Designing a nanobody against a DinB-like domain-containing protein from Flavobacteriales

The target is a DinB-like domain-containing protein from Flavobacteriales, and residues in both chains are numbered sequentially along the sequences shown: MITKPTELNTSKYFAGYVNLAKGGALIESLEDACEEALVVYQKVSEEQAEFAYADGKWTVKQLVQHVIDTERVFGYRALSIARGDQQNLCGFEEDAFASNDHASLRSWEDIIREYVIVRESTIALFDSFAEAVLDNAGTANGVGFTPRVLGWVLSGHDTHHLNVLKERYLINF
The binder is a nanobody, and the starting sequence is: DVQLQASGGGSVQAGGSLRLSCVASQNVSGLFFMGWYRQVPGSQRERVALISSVSTRYAGSVEGRFTISRDNAKNSIYLQMNNLKPEDSAVYYCRALRFRYYWGQGTQVTVSS
Every structure and every binding outcome described here was computed by a structure prediction model, not measured, so whether any of these designs really binds is unknown.

Is binding to the target preserved in the R57N mutant, a swap in the nanobody's CDR2 loop? Prediction: No, it is reduced. In the starting design, the binder's Arg57 lies against the target's Glu28 and forms salt bridges with Glu31 and Asp32. The model cannot place the mutant with confidence, so no contacts can be read for Asn57. A likely reason is charge: asparagine is neutral and cannot replace those salt bridges. The starting design remains the current lead.

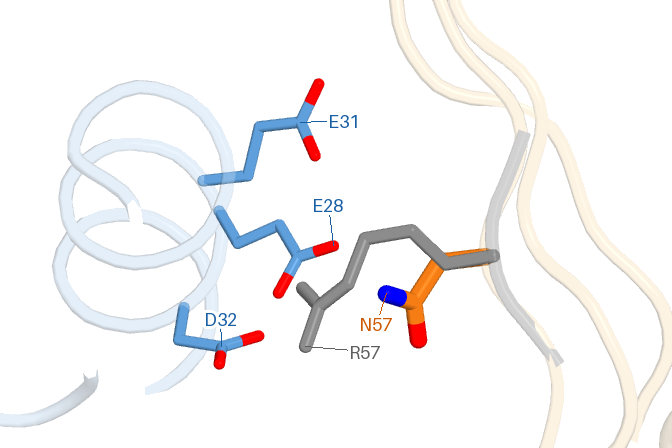
Close-up of R57N laid onto the earlier design's pose, with the old side chain gray, the new one orange, and target residues Glu28, Glu31 and Asp32 blue. In every panel, a dashed line is a polar contact in that particular model; some don't hold up in repeat predictions, and the text doesn't count them.

Is this binder improved by F33R, a swap in CDR1? Prediction: It appears so; the mutant is expected to bind better. Phe33 rests on the target's Glu31, Cys34 and Ile123. Arg33 still lies against Glu31, but its side chain also hydrogen-bonds to that residue's backbone and forms a salt bridge with Glu120. Elsewhere, the binder's Phe99 gains contact with Ile117, while Leu97 loses Leu38. The gain probably reflects a positive charge meeting an acidic surface. F33R becomes the current lead.

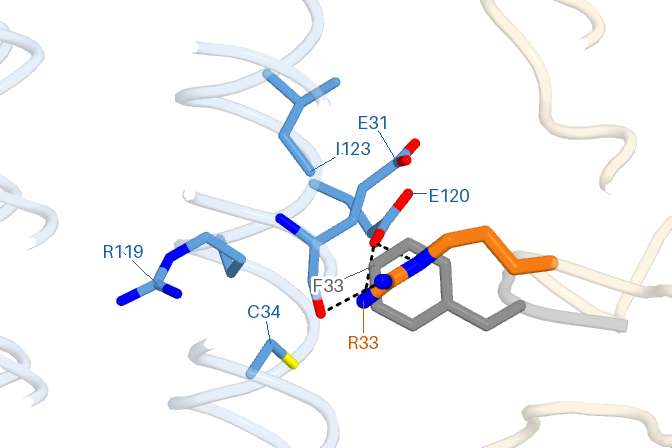
Close-up of F33R with target residues Glu31, Cys34, Arg119, Glu120 and Ile123.

When you have a moment, how does the L97V mutant, changed in CDR3, compare with the current lead in its affinity for the target? Prediction: It falls far short. In the lead, Leu97 makes a hydrophobic contact with the target's Val116. Valine is also hydrophobic but smaller, and the model finds no trustworthy placement for this mutant. Perhaps the shorter side chain gives up too much contact in this particular background. The lead is unchanged.

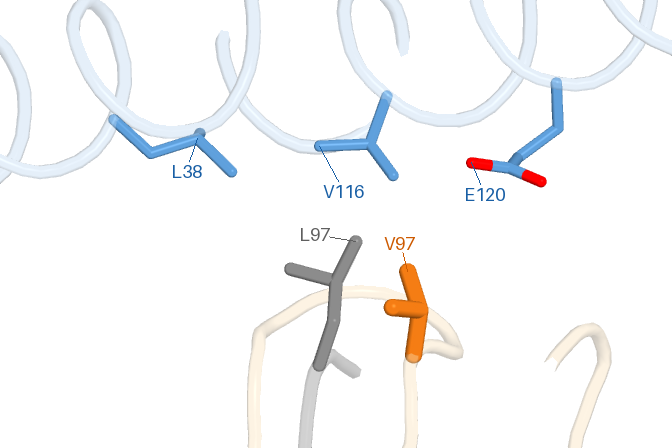
Close-up of L97V with target residues Leu38, Val116 and Glu120.

Would you expect R57N to help this binder engage the target, now that Arg33 is in place? Prediction: Yes, it should help. Arg57 touches Glu28 and has salt bridges with Glu28, Glu31 and Asp32; Asn57 only grazes Glu28. Arg33 also loses its hydrogen bond to Glu31 and its salt bridge with Glu120, and Leu97 loses Val116. In return, the binder's Phe32 gains contact with Glu31, Cys34 and Arg119. With another arginine nearby, the charge at position 57 may matter less than it did at the start, though the contacts do not fully explain the gain. This mutant becomes the current lead.

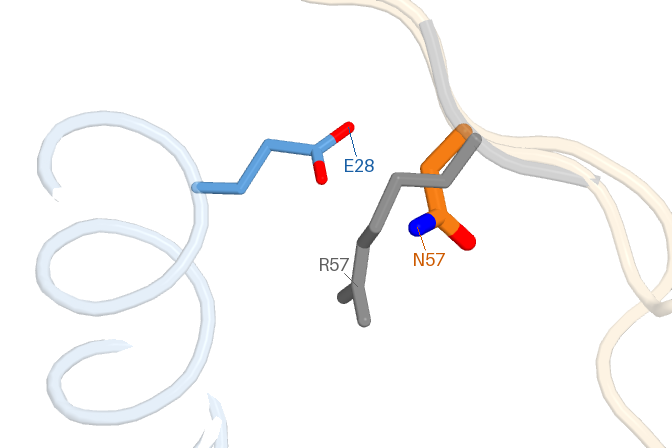
Close-up of R57N, the old binder laid onto the new pose, with target residue Glu28.

What is the binding consequence of V54E, a swap in CDR2? Prediction: Strongly reduced binding. Val54 sits against the target's Ile27 and Ile123, two greasy side chains. Glu54 has no reliable modelled position. The likely problem is a negative charge where the partners are hydrophobic and acidic residues lie close by. The lead stays as it was.

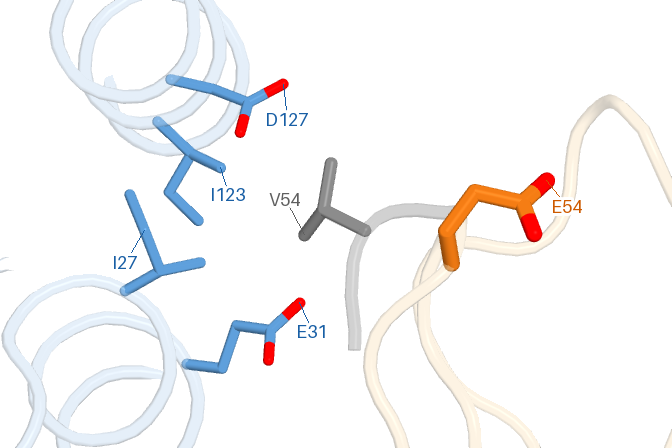
Close-up of V54E laid onto the earlier design's pose, with target residues Ile27, Glu31, Ile123 and Asp127.

Is binding preserved in the Y101R mutant, changed in CDR3? Prediction: No, it is greatly reduced. Tyr101 rests on the target's Val39, and its backbone hydrogen-bonds to Gln42. For Arg101 the model offers no dependable pose. A charged side chain is probably a poor partner for Val39. The lead is kept.

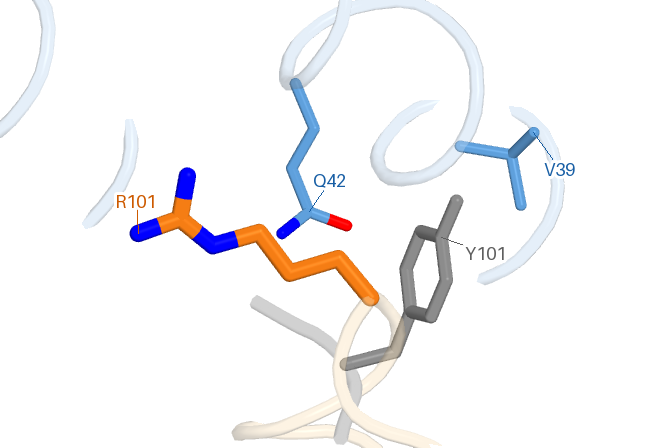
Close-up of Y101R laid onto the earlier design's pose, with target residues Val39 and Gln42.

Is this binder improved by V54I, another swap at the CDR2 position that meets Ile27? Prediction: It appears not; binding is expected to stay about the same. Val54 touches Ile27 and Ile123, while Ile54 keeps Ile27 and trades Ile123 for Asp127. Both side chains are hydrophobic and similar in size, which probably explains the near tie. With no clear gain, the lead keeps Val54.

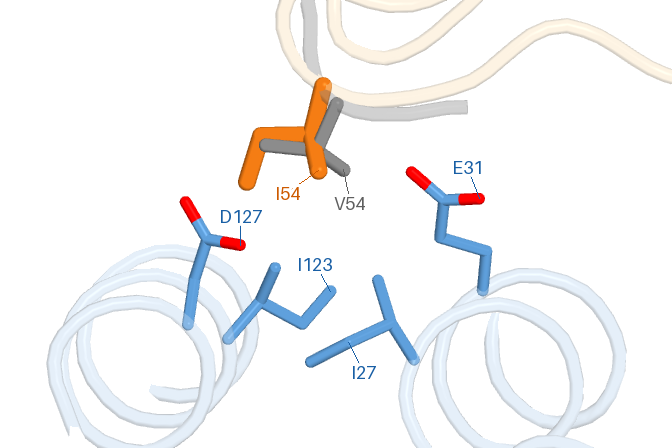
Close-up of V54I with target residues Ile27, Glu31, Ile123 and Asp127.

How does the S55T mutant, changed next door in CDR2, compare with the current lead in its affinity for the target? Prediction: It outperforms the lead. Ser55 makes one hydrogen bond, to the target's Glu31. Thr55 keeps that bond and also lies against Ile27, Glu28 and Glu31. Threonine has the same hydroxyl group plus an extra methyl, and that added surface is the likely source of the gain. S55T is carried forward as the current lead.

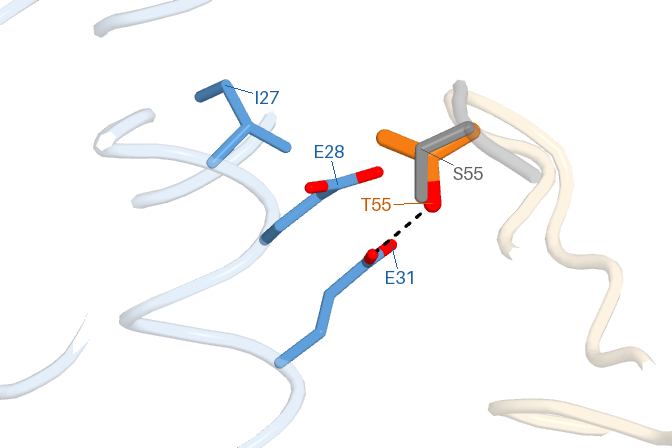
Close-up of S55T with target residues Ile27, Glu28 and Glu31.

Would you expect L31M + L97V, one swap in CDR1 and one in CDR3, to help this binder engage the target? Prediction: Yes, the pair should help. Residue 31 has no steady contact with the target before or after. Leu97 lies against Glu35 and Leu38, whereas Val97 only brushes them, and Phe32 gains contact with Glu35. The contacts at the changed positions give no clear reason for the gain, and since the swaps came together, neither can be credited alone. Valine at 97 is evidently tolerated in this background, unlike in the earlier one. The double mutant becomes the current lead.

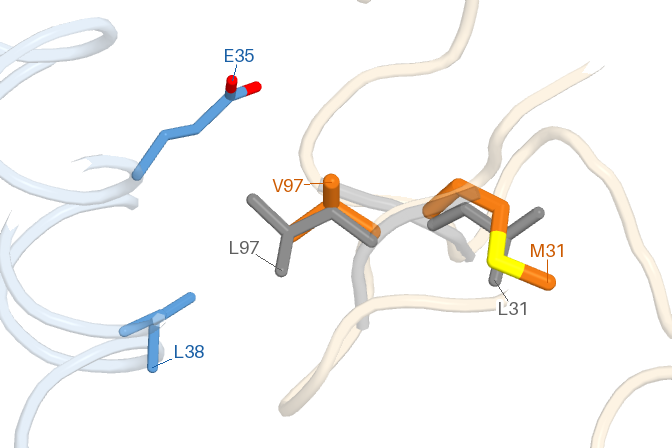
Close-up of L97V and L31M with target residues Glu35 and Leu38.

What does V97Y, in CDR3, do to binding? Prediction: It weakens it severely. Val97 has only light contact with the target's Glu35 and Leu38, and the model has no confident placement for Tyr97. Tyrosine is much larger than valine, so a lack of room is a plausible cause. The lead does not change.

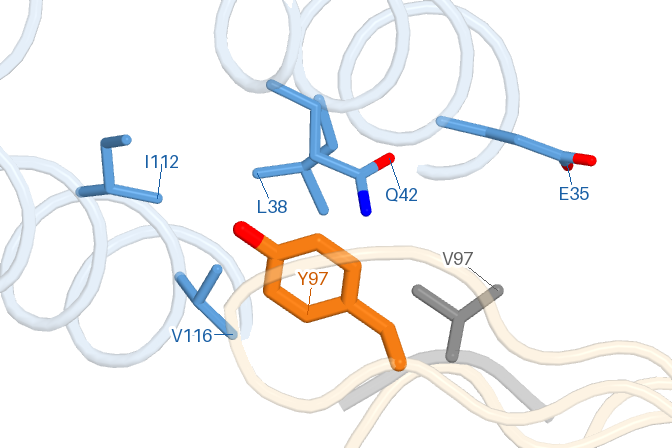
Close-up of V97Y with target residues Glu35, Leu38, Gln42, Ile112 and Val116.

Is binding preserved in the R98Y mutant, one position further along CDR3? Prediction: No, it is reduced. Arg98 forms a salt bridge with the target's Glu120. Tyr98 loses it and gets only faint contact with Leu38 and Val116 in exchange. The missing positive charge opposite Glu120 is the likely reason. The lead stands.

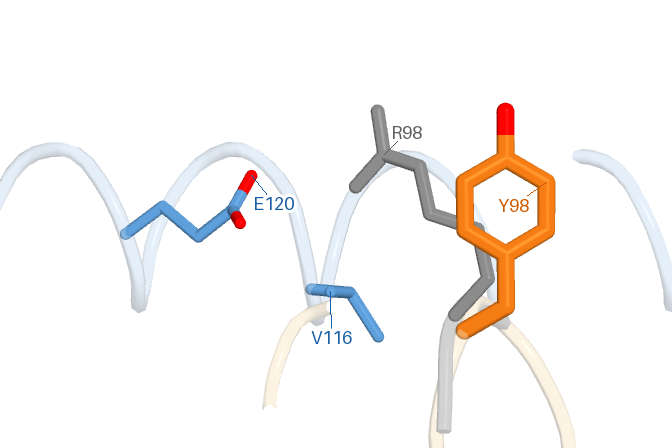
Close-up of R98Y with target residues Val116 and Glu120.

Is this binder improved by R33G, in CDR1? Prediction: It appears not; binding is expected to worsen greatly. In the current lead, Arg33 lies against the target's Glu31 and Glu35 and forms salt bridges with Glu31, Asp32 and Glu35. Glycine has no side chain to do any of this, and the mutant has no confidently modelled pose. Losing both the charge and the bulk probably accounts for the drop. The lead keeps Arg33.

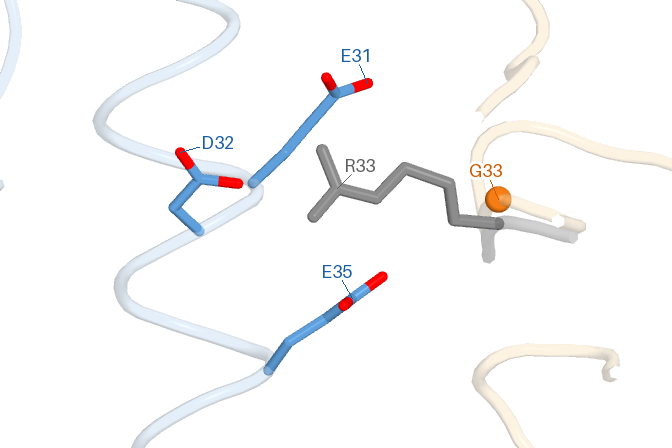
Close-up of R33G laid onto the earlier design's pose, with target residues Glu31, Asp32 and Glu35.

How does the F32Y mutant, also in CDR1, compare with the current lead in its affinity for the target? Prediction: It falls far short. Phe32 touches Glu31, Cys34, Glu35, Val116, Arg119, Glu120 and Ile123 on the target. Tyr32 keeps every one of those contacts, and its side chain adds a hydrogen bond to the backbone of Glu31. On contacts alone this should look at least as good, so they do not explain the result. The lead remains in place.

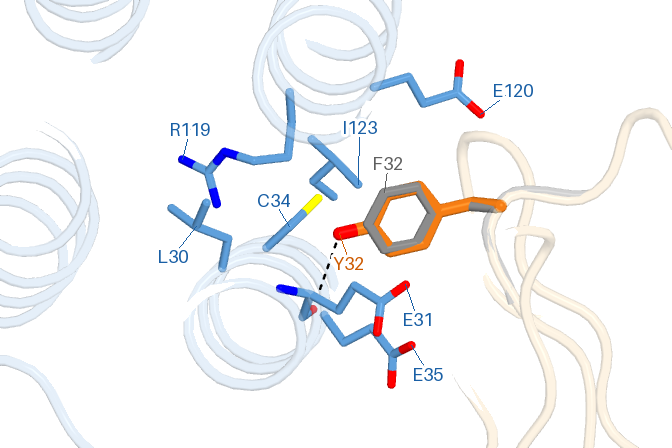
Close-up of F32Y with target residues Leu30, Glu31, Cys34, Glu35, Arg119, Glu120 and Ile123.

Would you expect V54G + T55P, two neighbouring swaps in CDR2, to help this binder engage the target? Prediction: No, the pair should hinder engagement badly. Val54 lies against Ile27, Ile123 and Asp127; Thr55 touches Ile27, Glu28 and Glu31 and hydrogen-bonds to Glu31. The model places neither replacement reliably. Glycine lacks a hydrophobic side chain and proline lacks a hydroxyl, so both contributions are probably lost, but the pair cannot show which loss matters more. The lead is retained.

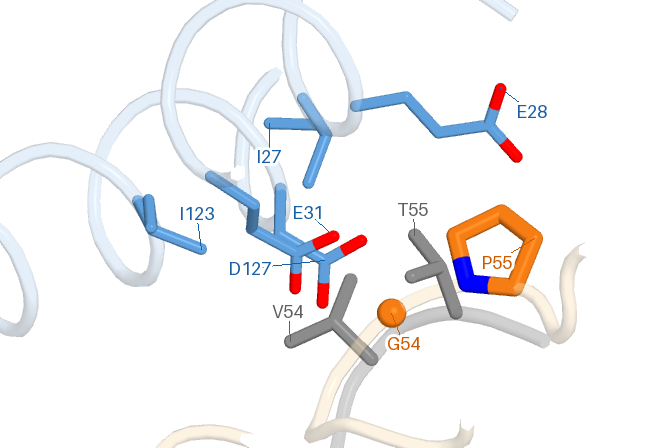
Close-up of T55P and V54G laid onto the earlier design's pose, with target residues Ile27, Glu28, Glu31, Ile123 and Asp127.

What is the binding consequence of S52D + R98Y, joining a CDR2 swap to a CDR3 one? Prediction: Much reduced binding. Ser52 hydrogen-bonds to the target's Glu31, and Arg98 has its salt bridge with Glu120. Neither new side chain has a trustworthy position. R98Y was already predicted to weaken binding by itself; Asp52 may add to the harm by bringing a negative charge near Glu31, though S52D was not tried alone. The lead is unaltered.

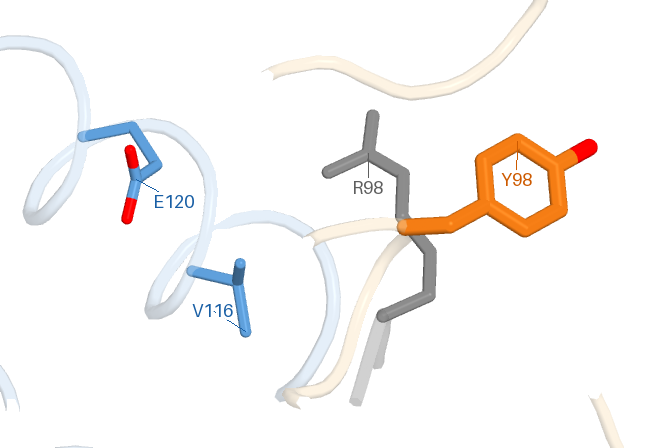
Close-up of R98Y with target residues Val116 and Glu120.

Is binding preserved in the V54Q mutant, in CDR2? Prediction: No, it is sharply reduced. Val54 again lies against Ile27, Ile123 and Asp127, and Gln54 cannot be placed with confidence. Glutamine is uncharged, so polarity alone may be enough to spoil this hydrophobic spot. The lead still carries Val54.

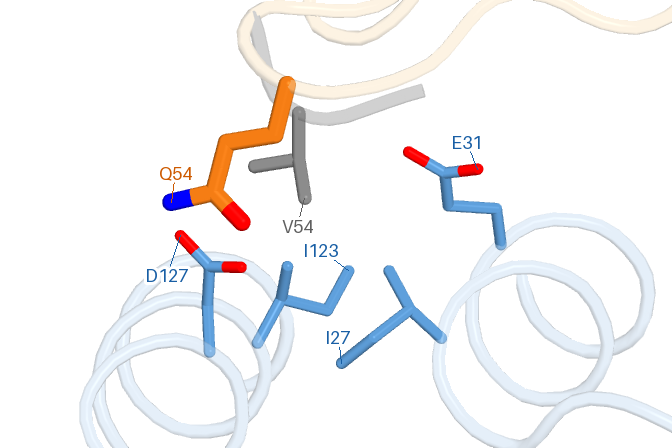
Close-up of V54Q laid onto the earlier design's pose, with target residues Ile27, Glu31, Ile123 and Asp127.

Is this binder improved by G30D + Y101I, one swap in CDR1 and one in CDR3? Prediction: It appears so; the double mutant is expected to bind better. Gly30 has no steady contact, and Asp30 merely grazes the target's Glu120. Tyr101 touches Val39, and its side chain hydrogen-bonds to the backbone of Glu35. Ile101 gives up that bond but reaches both Leu38 and Val39, and the backbone hydrogen bond to Gln42 survives. Better hydrophobic matching at 101 may contribute, but the pair does not separate the two effects. This mutant becomes the current lead.

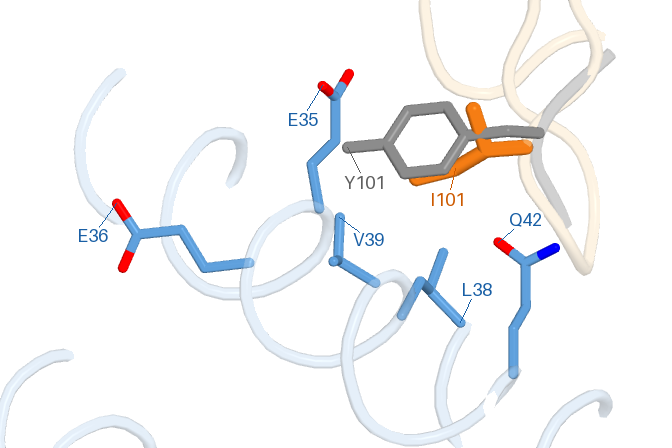
Close-up of Y101I with target residues Glu35, Glu36, Leu38, Val39 and Gln42.

That last mutant is the overall best, predicted to bind far better than the starting design. It carries G30D, L31M, F33R, S55T, R57N, L97V and Y101I: DVQLQASGGGSVQAGGSLRLSCVASQNVSDMFRMGWYRQVPGSQRERVALISSVTTNYAGSVEGRFTISRDNAKNSIYLQMNNLKPEDSAVYYCRAVRFRIYWGQGTQVTVSS

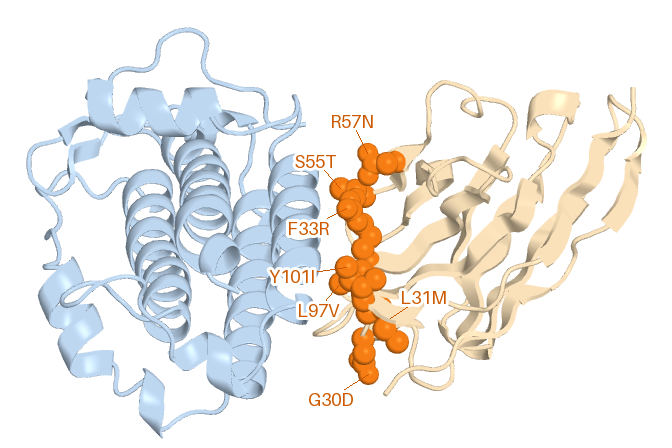
The whole final complex, with the target pale blue, the binder pale orange, and the side chains that differ from the start shown as orange spheres.

What does this target want from a binder? The predictions favor positive charge facing its acidic helix residues. Arg33 answers Glu31, Asp32 and Glu35, and Arg98 answers Glu120; removing either is predicted to hurt. Charge is not welcome everywhere, though: Arg57 seems useful at the start but dispensable once Arg33 is present.

Between the charges, the predictions favor hydrophobic side chains. Position 54, beside Ile27, accepts valine or isoleucine but not glutamate or glutamine. Position 32 favors phenylalanine over tyrosine, for reasons the contacts leave open. Position 101, near Leu38 and Val39, does poorly with arginine; isoleucine looks promising, but was tested only together with G30D. Position 97 seems to suit a modest hydrophobic residue, with the choice between leucine and valine depending on the background, and tyrosine is best avoided.

Small hydroxyl side chains suit the stretch facing Glu31: threonine is favored over serine at 55, and Ser52 is worth keeping, though aspartate there was tried only alongside R98Y. The broader lesson is to retest a swap when its surroundings change, because R57N looked harmful in one background and helpful in another.